# Side-chain requirements of a minibinder against an ArsR family regulator

The target is an ArsR family transcriptional regulator from the Rhizobium/Agrobacterium group: MKSYTTHWSFDRLEASRVLGVLANPHRLLVLGLLIDEEWDVGRLAKKLKLSQSALSQHLRILRDAHLVSTRRDGQMVYYSSTSPEILHILELLNDDFMPVEERKAVAG

The starting design is a 70-residue minibinder: SIEERLAELEREVGEATKRLIVLLLALQAMKRSGESSPEEIERAQRKLERAARYLRYLLREFVKVREEMQ

Modelled complex:
């Protein structure tokens, strides 16, 4: 019986790869927004105050790691997070660090 | 400089994230095995909460410093 297949003791290489992907503030902020709803790239870039090219690079890294999914609707591509493991981490971080609400004070 | 502070925060966020995930995975393994006492599980939960609070602080600092880079 292989009882040593617990989460943190069974696949050091996979855990190391996921840790490297998650150990970035931009990617954590992206995931935090994607846990609740789908976002298109333009809206997400504006919310996080990133250029679309910088955001696309982070999204590619997240997608290659299977931490986000895409859905197409016409010319729009929407992102969401589907990983159960990430949900636990994001729930622990969900409060104060996310730009959770639109900043309505800047109505321009 | 602001750029140096952002780089430092990126590194600190990375380290705190790794610690948080290790603690989360350890706690999940303890709960799945059923071999840990309630006291051991509670202690692990407190470590996890402290690590999450620290990472939240670092992310808040990162956002604040980035917004100062106008």
């Amino acid at each position: 019986m292989k009882s040593y297949t617990t989460h943190w003791s069974f696949d050091r290489l996979e855990a190391s790869r996921v840790l490297g992907v998650l150990a970035n503030p931009h990617r954590l902020l992206v995931l935090g927004l994607l846990i609740d709803e789908e976002w298109d790239v333009g809206r997400l870039a504006k919310k996080l105050k990133l250029s679309q090219s910088a955001l696309s690079q982070h999204l590619r890294i997240l997608r290659d790691a299977h931490l986000v999914s895409t859905r197409r609707d016409g010319q729009m591509v929407y992102y969401s997070s589907t990983s159960p493991e990430i949900l636990h981490i994001l729930e622990l971080l969900n409060d104060d660090f996310m730009p959770v609400e639109e900043r309505k004070a800047v109505a321009g | 400089s602001i750029e140096e502070r952002l780089a430092e925060l990126e590194r600190e966020v990375g380290e705190a994230t790794k610690r948080l995930i290790v603690l989360l995975l350890a706690l999940q393994a303890m709960k799945r095995s059923g071999e840990s006492s309630p006291e051991e599980i509670e202690r692990a939960q407190r470590k996890l909460e402290r690590a999450a609070r620290y990472l939240r602080y670092l992310l808040r600092e990162f956002v604040k410093v980035r917004e100062e880079m106008q």

The site is largely nonpolar, and two binder helices cover it. Helix 1 runs from target P25, past L22, A23 and L19, to W8, H88 and I89. Helix 2 lies across target L92, L93, L28 and L29, and forms salt bridges with target D96 and K49.

All structures are models, and each verdict on binding rests on a predicted interface score, not a measurement. Every mutant is made from, and compared with, the best design so far, called the parent sequence. Residues belong to the binder unless marked as the target's.

## Mutant 1

V13S+L25S+Q28N+F62N ranks far worse than the starting design, and no reliable pose emerges. In the parent, V13 rests on target P25, L25 on target W8, and F62 on target P25, H26 and L29. Small polar replacements probably cover these surfaces poorly.

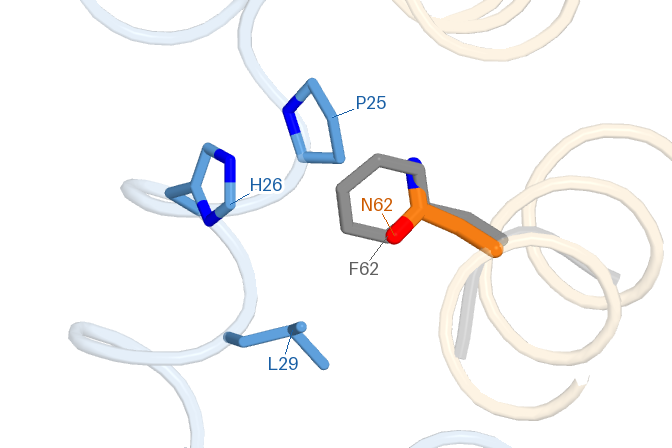
F62N beside target P25, H26 and L29, with the mutant laid onto the earlier pose and the old side chain gray, the new one orange and the target blue. These views use one predicted model apiece and draw its polar contacts as dashes; the text follows the consensus of the predictions, so the two can differ.

## Mutant 2

V22I+L55V+R66M is predicted to stabilize the complex and becomes the parent sequence. I22 now grazes target L19, while V55 keeps target L93 but leaves L28. M66 gives up arginine's hydrogen bonds to the backbone of target L48 and K49, packing instead against target H26 and K49. Shedding a positive charge near lysine may help, although no substitution is tested alone.

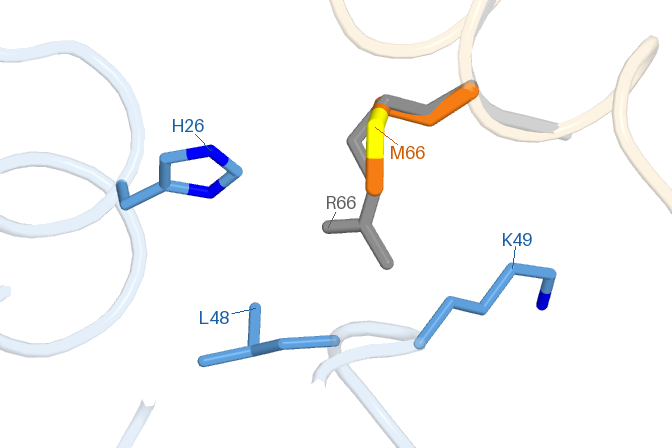
R66M with target H26, L48 and K49, the old binder laid onto the new pose.

## Mutant 3

V13P+I21L+L25F+R60E underperforms badly in silico, leaving the binder's placement uncertain. Proline lacks the amide hydrogen needed within a helix and may distort helix 1 opposite target P25. The mutant also reshapes I21, which sits among target L19, L22 and I89, and L25, which meets target W8.

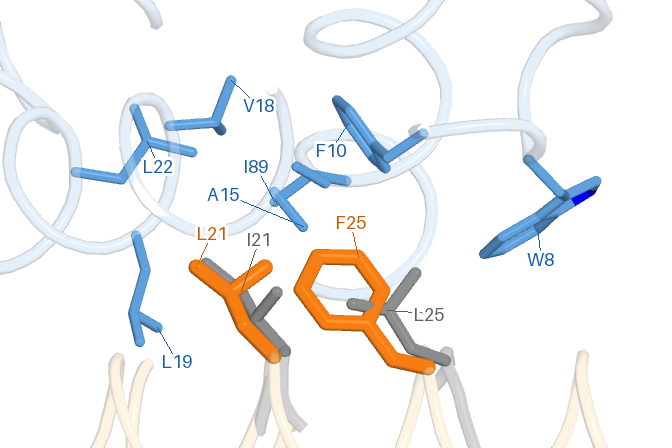
I21L and L25F near target W8, L19, L22 and I89.

## Mutant 4

E10D+I21L+R32L+F62R is far inferior by the score and has no trustworthy pose. The parent's E10 hydrogen-bonds to target H26, which a shorter aspartate may not reach. Arginine puts a charge where F62 covers target P25 and L29, a plausible further cost.

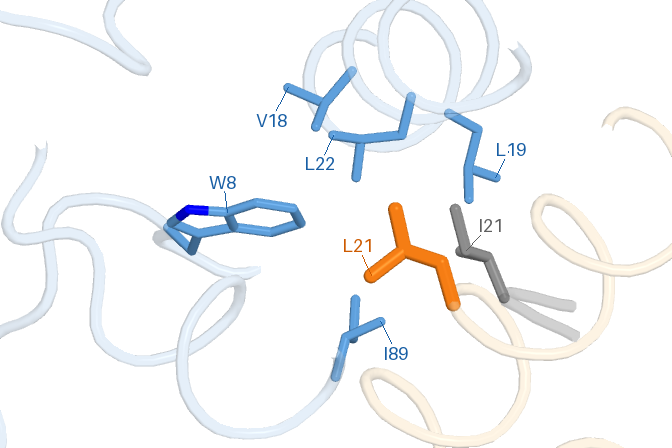
I21L among target W8, V18, L19, L22 and I89.

## Mutant 5

K18V+Q28P+R60K ranks worse. The long aliphatic stem of K18 lies on target L19 and A23, which valine only brushes. P28 loses glutamine's contact with target W8 and may disturb the helix, while K60 loses a marginal contact with target P99.

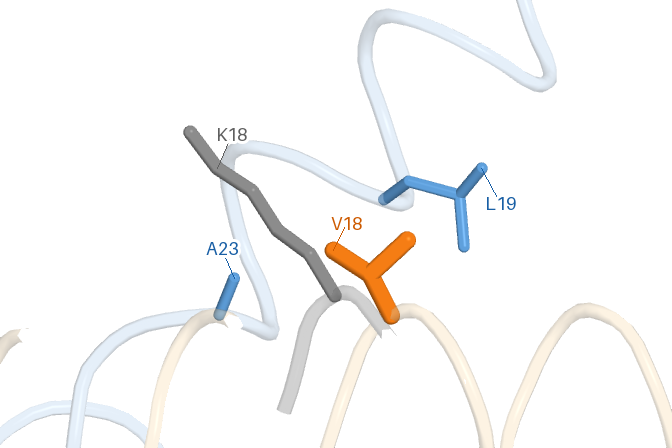
K18V opposite target L19 and A23.

## Mutant 6

L59Y+R60Y+E67F is predicted to destabilize the complex greatly. Y59 trades target P25 for L29, Y60 finds no steady partner, and F67 settles on target L29, L48 and K49. The binder shifts, separating T17 from target L28, and both F62 and V63 from target L29. The new rings appear to displace existing packing.

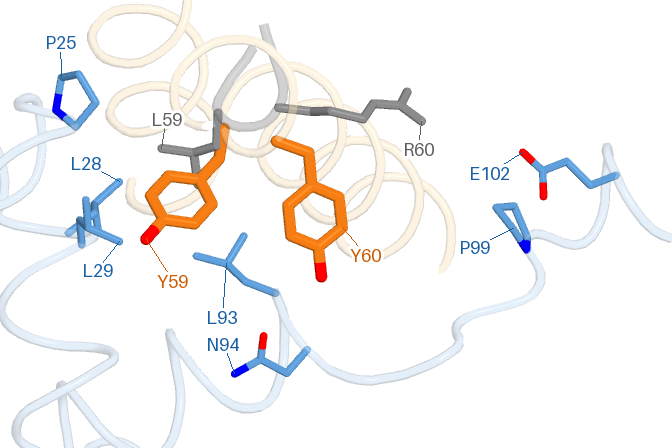
L59Y and R60Y with nearby target residues, including P25, L28, L29 and P99.

## Mutant 7

A29S+R32A+I41V ranks about level with the parent sequence, which is retained. None of these positions has a lasting target contact before or after substitution, consistent with the unchanged outcome.

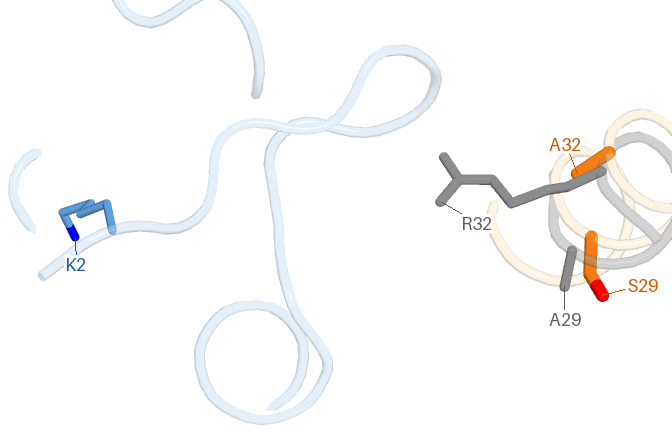
R32A and A29S, shown with target K2.

## Mutant 8

By the score, E10Y+E49L+A52F is far inferior. Y10 stays on target P25 but hydrogen-bonds to target N24 instead of H26. F52 extends from target L92 to L93, position 49 remains out of contact, and M66 loses target H26. A ring may be too bulky where alanine fits against target L92.

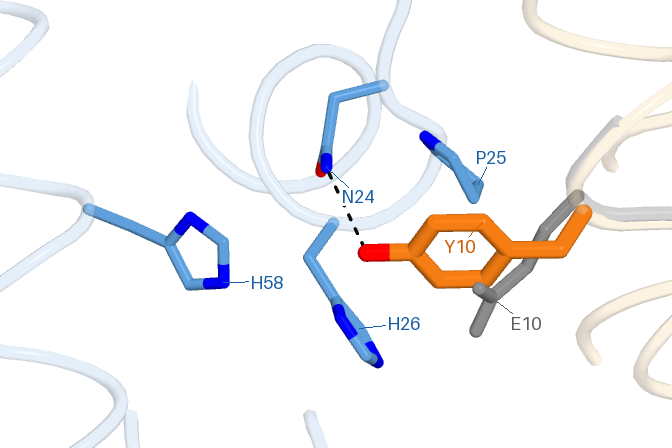
E10Y beside target N24, P25, H26 and H58.

## Mutant 9

V13P+I21L+E67M ranks far worse. P13 still meets target P25, and L21 keeps target L19, L22 and I89. M67 packs against target K49 and P99, L59 and R60 gain target F97, and M66 moves from target H26 to L29. These contacts do not explain the decline; helix strain from proline or a poorer fit of leucine might.

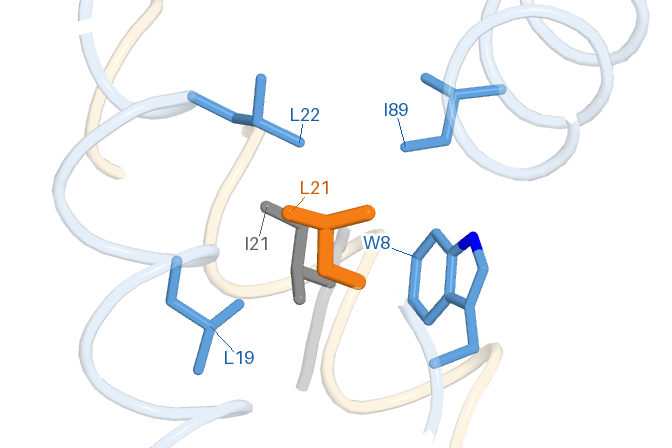
I21L with target W8, L19, L22 and I89.

## Mutant 10

A large predicted destabilization follows L24F+A52M+R53E+R60K. Position 24 moves from target W8 to H88 and I89, while I21 loses target I89 and L25 loses target W8, suggesting that the ring crowds its neighbors. M52 stays on target L92, and E53 makes no steady contact. Neither new salt bridges from K60 and R56 to target D96 nor L59 reaching target F97 compensates.

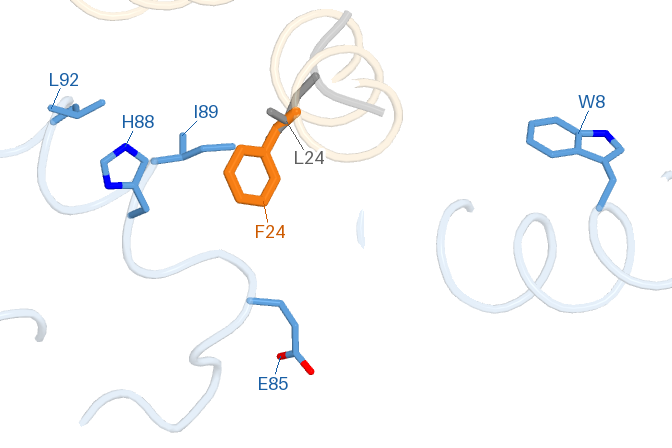
L24F near target W8, H88, I89 and L92.

## Mutant 11

G14F+T17V+A52L+F62M underperforms by a wide margin in silico, with no dependable pose. G14 and A52 lie close to target A23 and L92, respectively, and may leave little room for larger groups. The mutant also removes the F62 ring and the hydroxyl of T17, which nestles against target L22, A23 and L28.

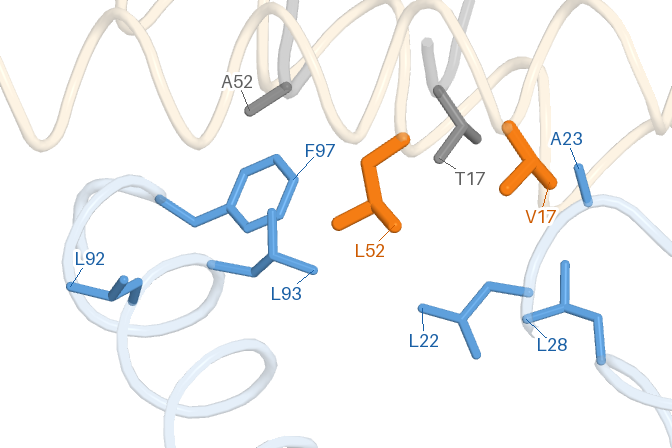
T17V and A52L with target L22, A23, L28, L92, L93 and F97.

## Mutant 12

V13L+E49R+L59V+M66E ranks far below the parent sequence and cannot be placed with confidence. V13 and L59 both touch target P25, so enlarging one and shortening the other may spoil a shared fit. Glutamate also introduces charge where methionine packs against target H26 and K49.

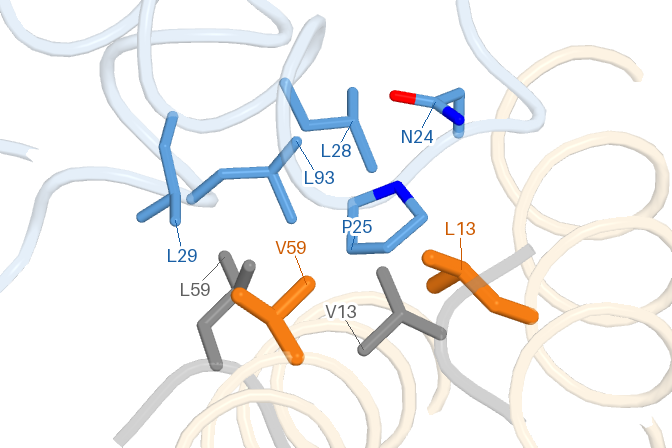
L59V and V13L around target N24, P25, L28, L29 and L93.

## Mutant 13

L25Y+L48V+L59I+V63G is inferior by the score. Y25 leaves target W8 for A15, V48 scarcely reaches target L92, and I59 exchanges target P25 for L29. Glycine removes the side chain with which V63 covers target L29. Thinner nonpolar packing along helix 2 is a likely contributor.

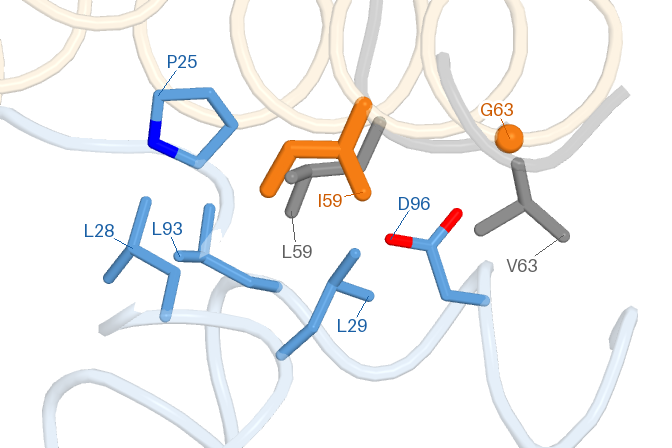
L59I and V63G with target P25, L28, L29, L93 and D96.

## Mutant 14

L6E+A29S+E67D+Q70N outperforms the parent sequence in silico and replaces it. D67 forms a salt bridge with target K49, which E67 only grazes in the parent, and N70 gives up glutamine's packing on that lysine. E6 lightly touches target H26, while S29 stays clear of the target. The charge pair is a plausible, though not isolated, source of the gain.

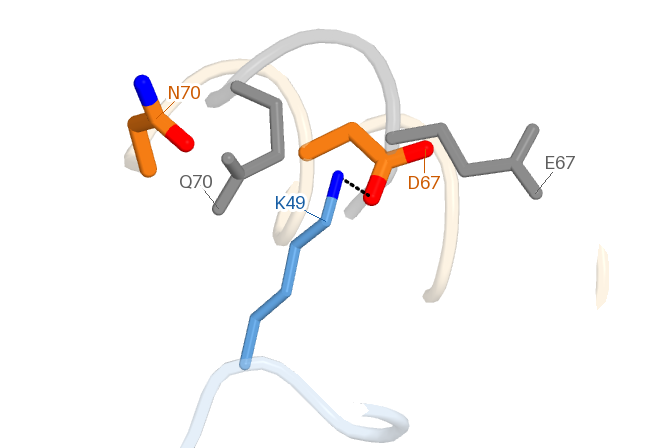
E67D and Q70N beside target K49.

## Mutant 15

K18Y+L24R+M66T is predicted to destabilize the complex severely. Y18 keeps target L19 but loses A23, R24 keeps target H88 but loses L92, and T66 no longer reaches target H26. Each substitution surrenders packing, and arginine probably suits the nonpolar surface at target L92 poorly.

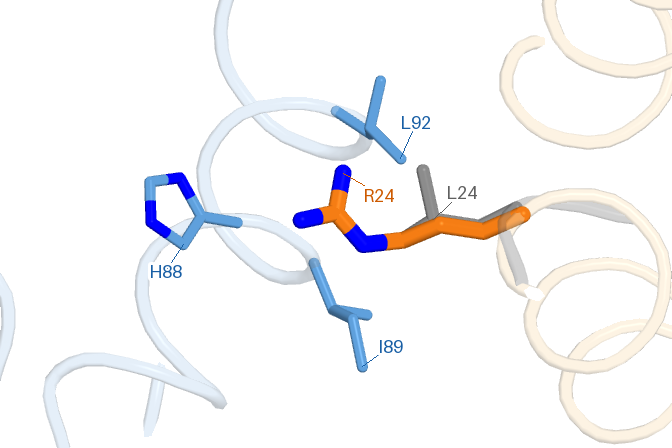
L24R facing target H88, I89 and L92.

## Mutant 16

E6R+E10N+Q28R ranks worse. N10 remains on target P25 but lacks the hydrogen bond that E10 makes to target N24 in this parent. R6 and R28 lose faint contacts with target H26 and H88, respectively. The missing bond or the more positive net charge may be responsible.

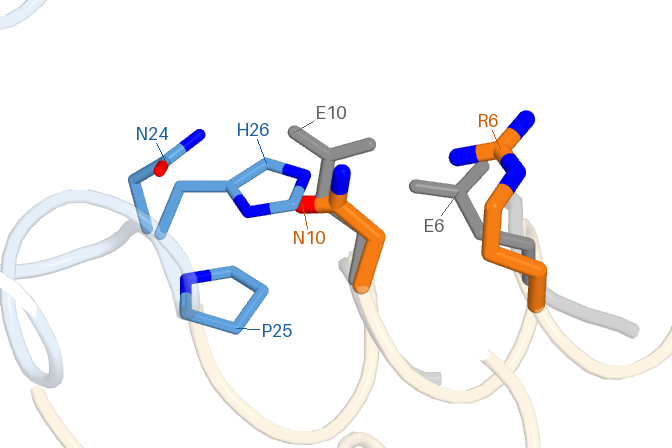
E10N and E6R near target N24, P25 and H26.

## Mutant 17

In silico, E10M+R32A+A52L+V63I underperforms heavily. M10 packs on target P25 and H26 without bonding to N24, and A32 drops the hydrogen bond that R32 makes to target S9 in this parent. L52 spreads from target L92 to L93, while I63 keeps target L29. The binder shifts, perhaps pushed by the added bulk: L24 and Q28 gain target W8, but K18 loses target L19 and L48 loses target L92.

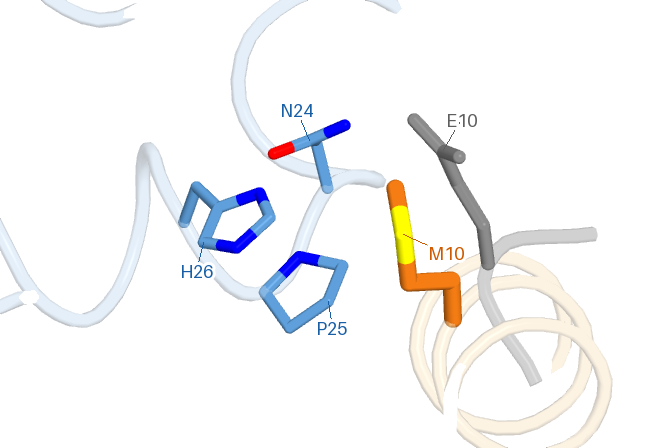
E10M against target N24, P25 and H26.

## Mutant 18

G14W+F62I+M66W+D67E is far inferior by the score, and no convincing pose results. Tryptophans may be too large beside target A23 and H26. Isoleucine lacks the flat face that F62 presents to target P25, H26 and L29, and E67 lengthens the acid paired with target K49.

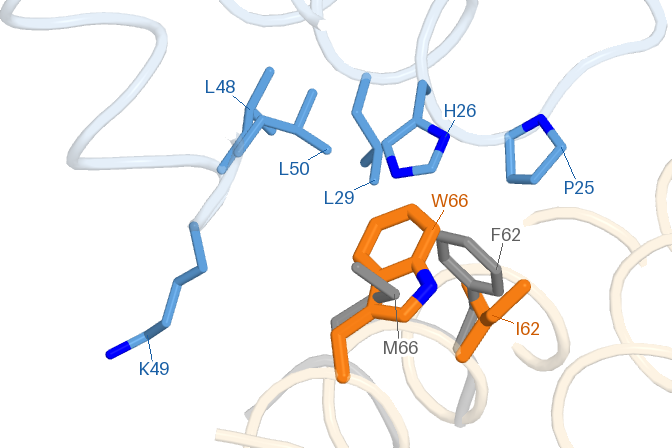
M66W and F62I with target P25, H26, L29, L48, K49 and L50.

## Mutant 19

K18F+I21V+R56G ranks far worse. F18 retains target L19 but not A23, and V21 keeps target L19 while exchanging L22 and I89 for W8. G56 loses arginine's salt bridge to target D95 and most of its packing on target L93. Both helices thus give up contacts, which probably accounts for the decline.

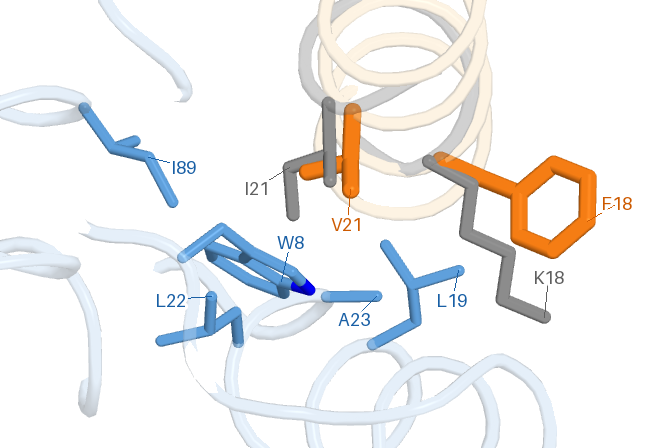
I21V and K18F among target W8, L19, L22, A23 and I89.

## The final design and what the target favors

The best design is mutant 14, with the sequence: SIEEREAELEREVGEATKRLIILLLALQSMKRSGESSPEEIERAQRKLERAARYVRYLLREFVKVMDEMN

It carries V22I+L55V+R66M and L6E+A29S+E67D+Q70N, ranks far better than the starting design, and has a confidently predicted interface.

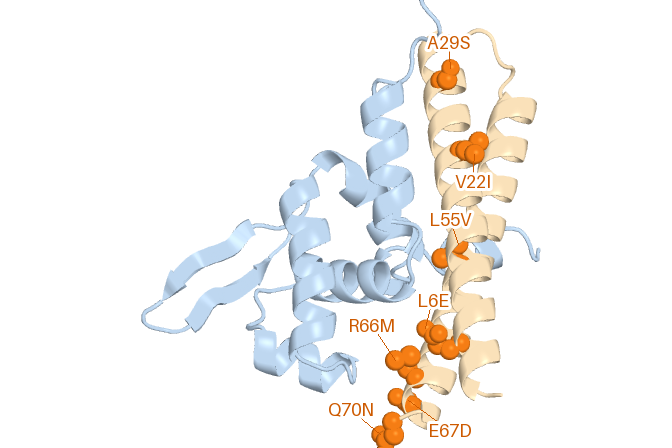
The final complex, with the target pale blue, the binder pale orange and side chains that differ from the start as orange spheres.

Because substitutions always come in groups, the preferences at single positions are inferences. On helix 1, the predictions favor compact side chains: V13 on target P25, T17 against target L22, A23 and L28, and I21 among target L19, L22 and I89. Leucines at 20, 24 and 25 cover target L93, H88, L92 and W8, and the flexible stem of K18 spans target L19 and A23.

On helix 2, they favor aliphatic L48, A52 and V55 over target L92 and L93, with L59 and V63 covering the patch formed by target P25, L28 and L29. Position 62 appears to need its aromatic ring, since every mutant replacing it lacks a reliable pose. Position 66 suits a long, uncharged methionine against target H26.

Around this nonpolar core, the predictions favor polar groups that reach a partner: E10 with target N24, R32 with target S9, R56 with target D95 and D67 with target K49. They disfavor proline within helix 1, added bulk at G14 or A52, aromatic rings at 18, 24, 25 or 59, and even conservative replacements of I21. Above all, they favor a close fit over larger side chains, whose new contacts often come at the expense of existing ones.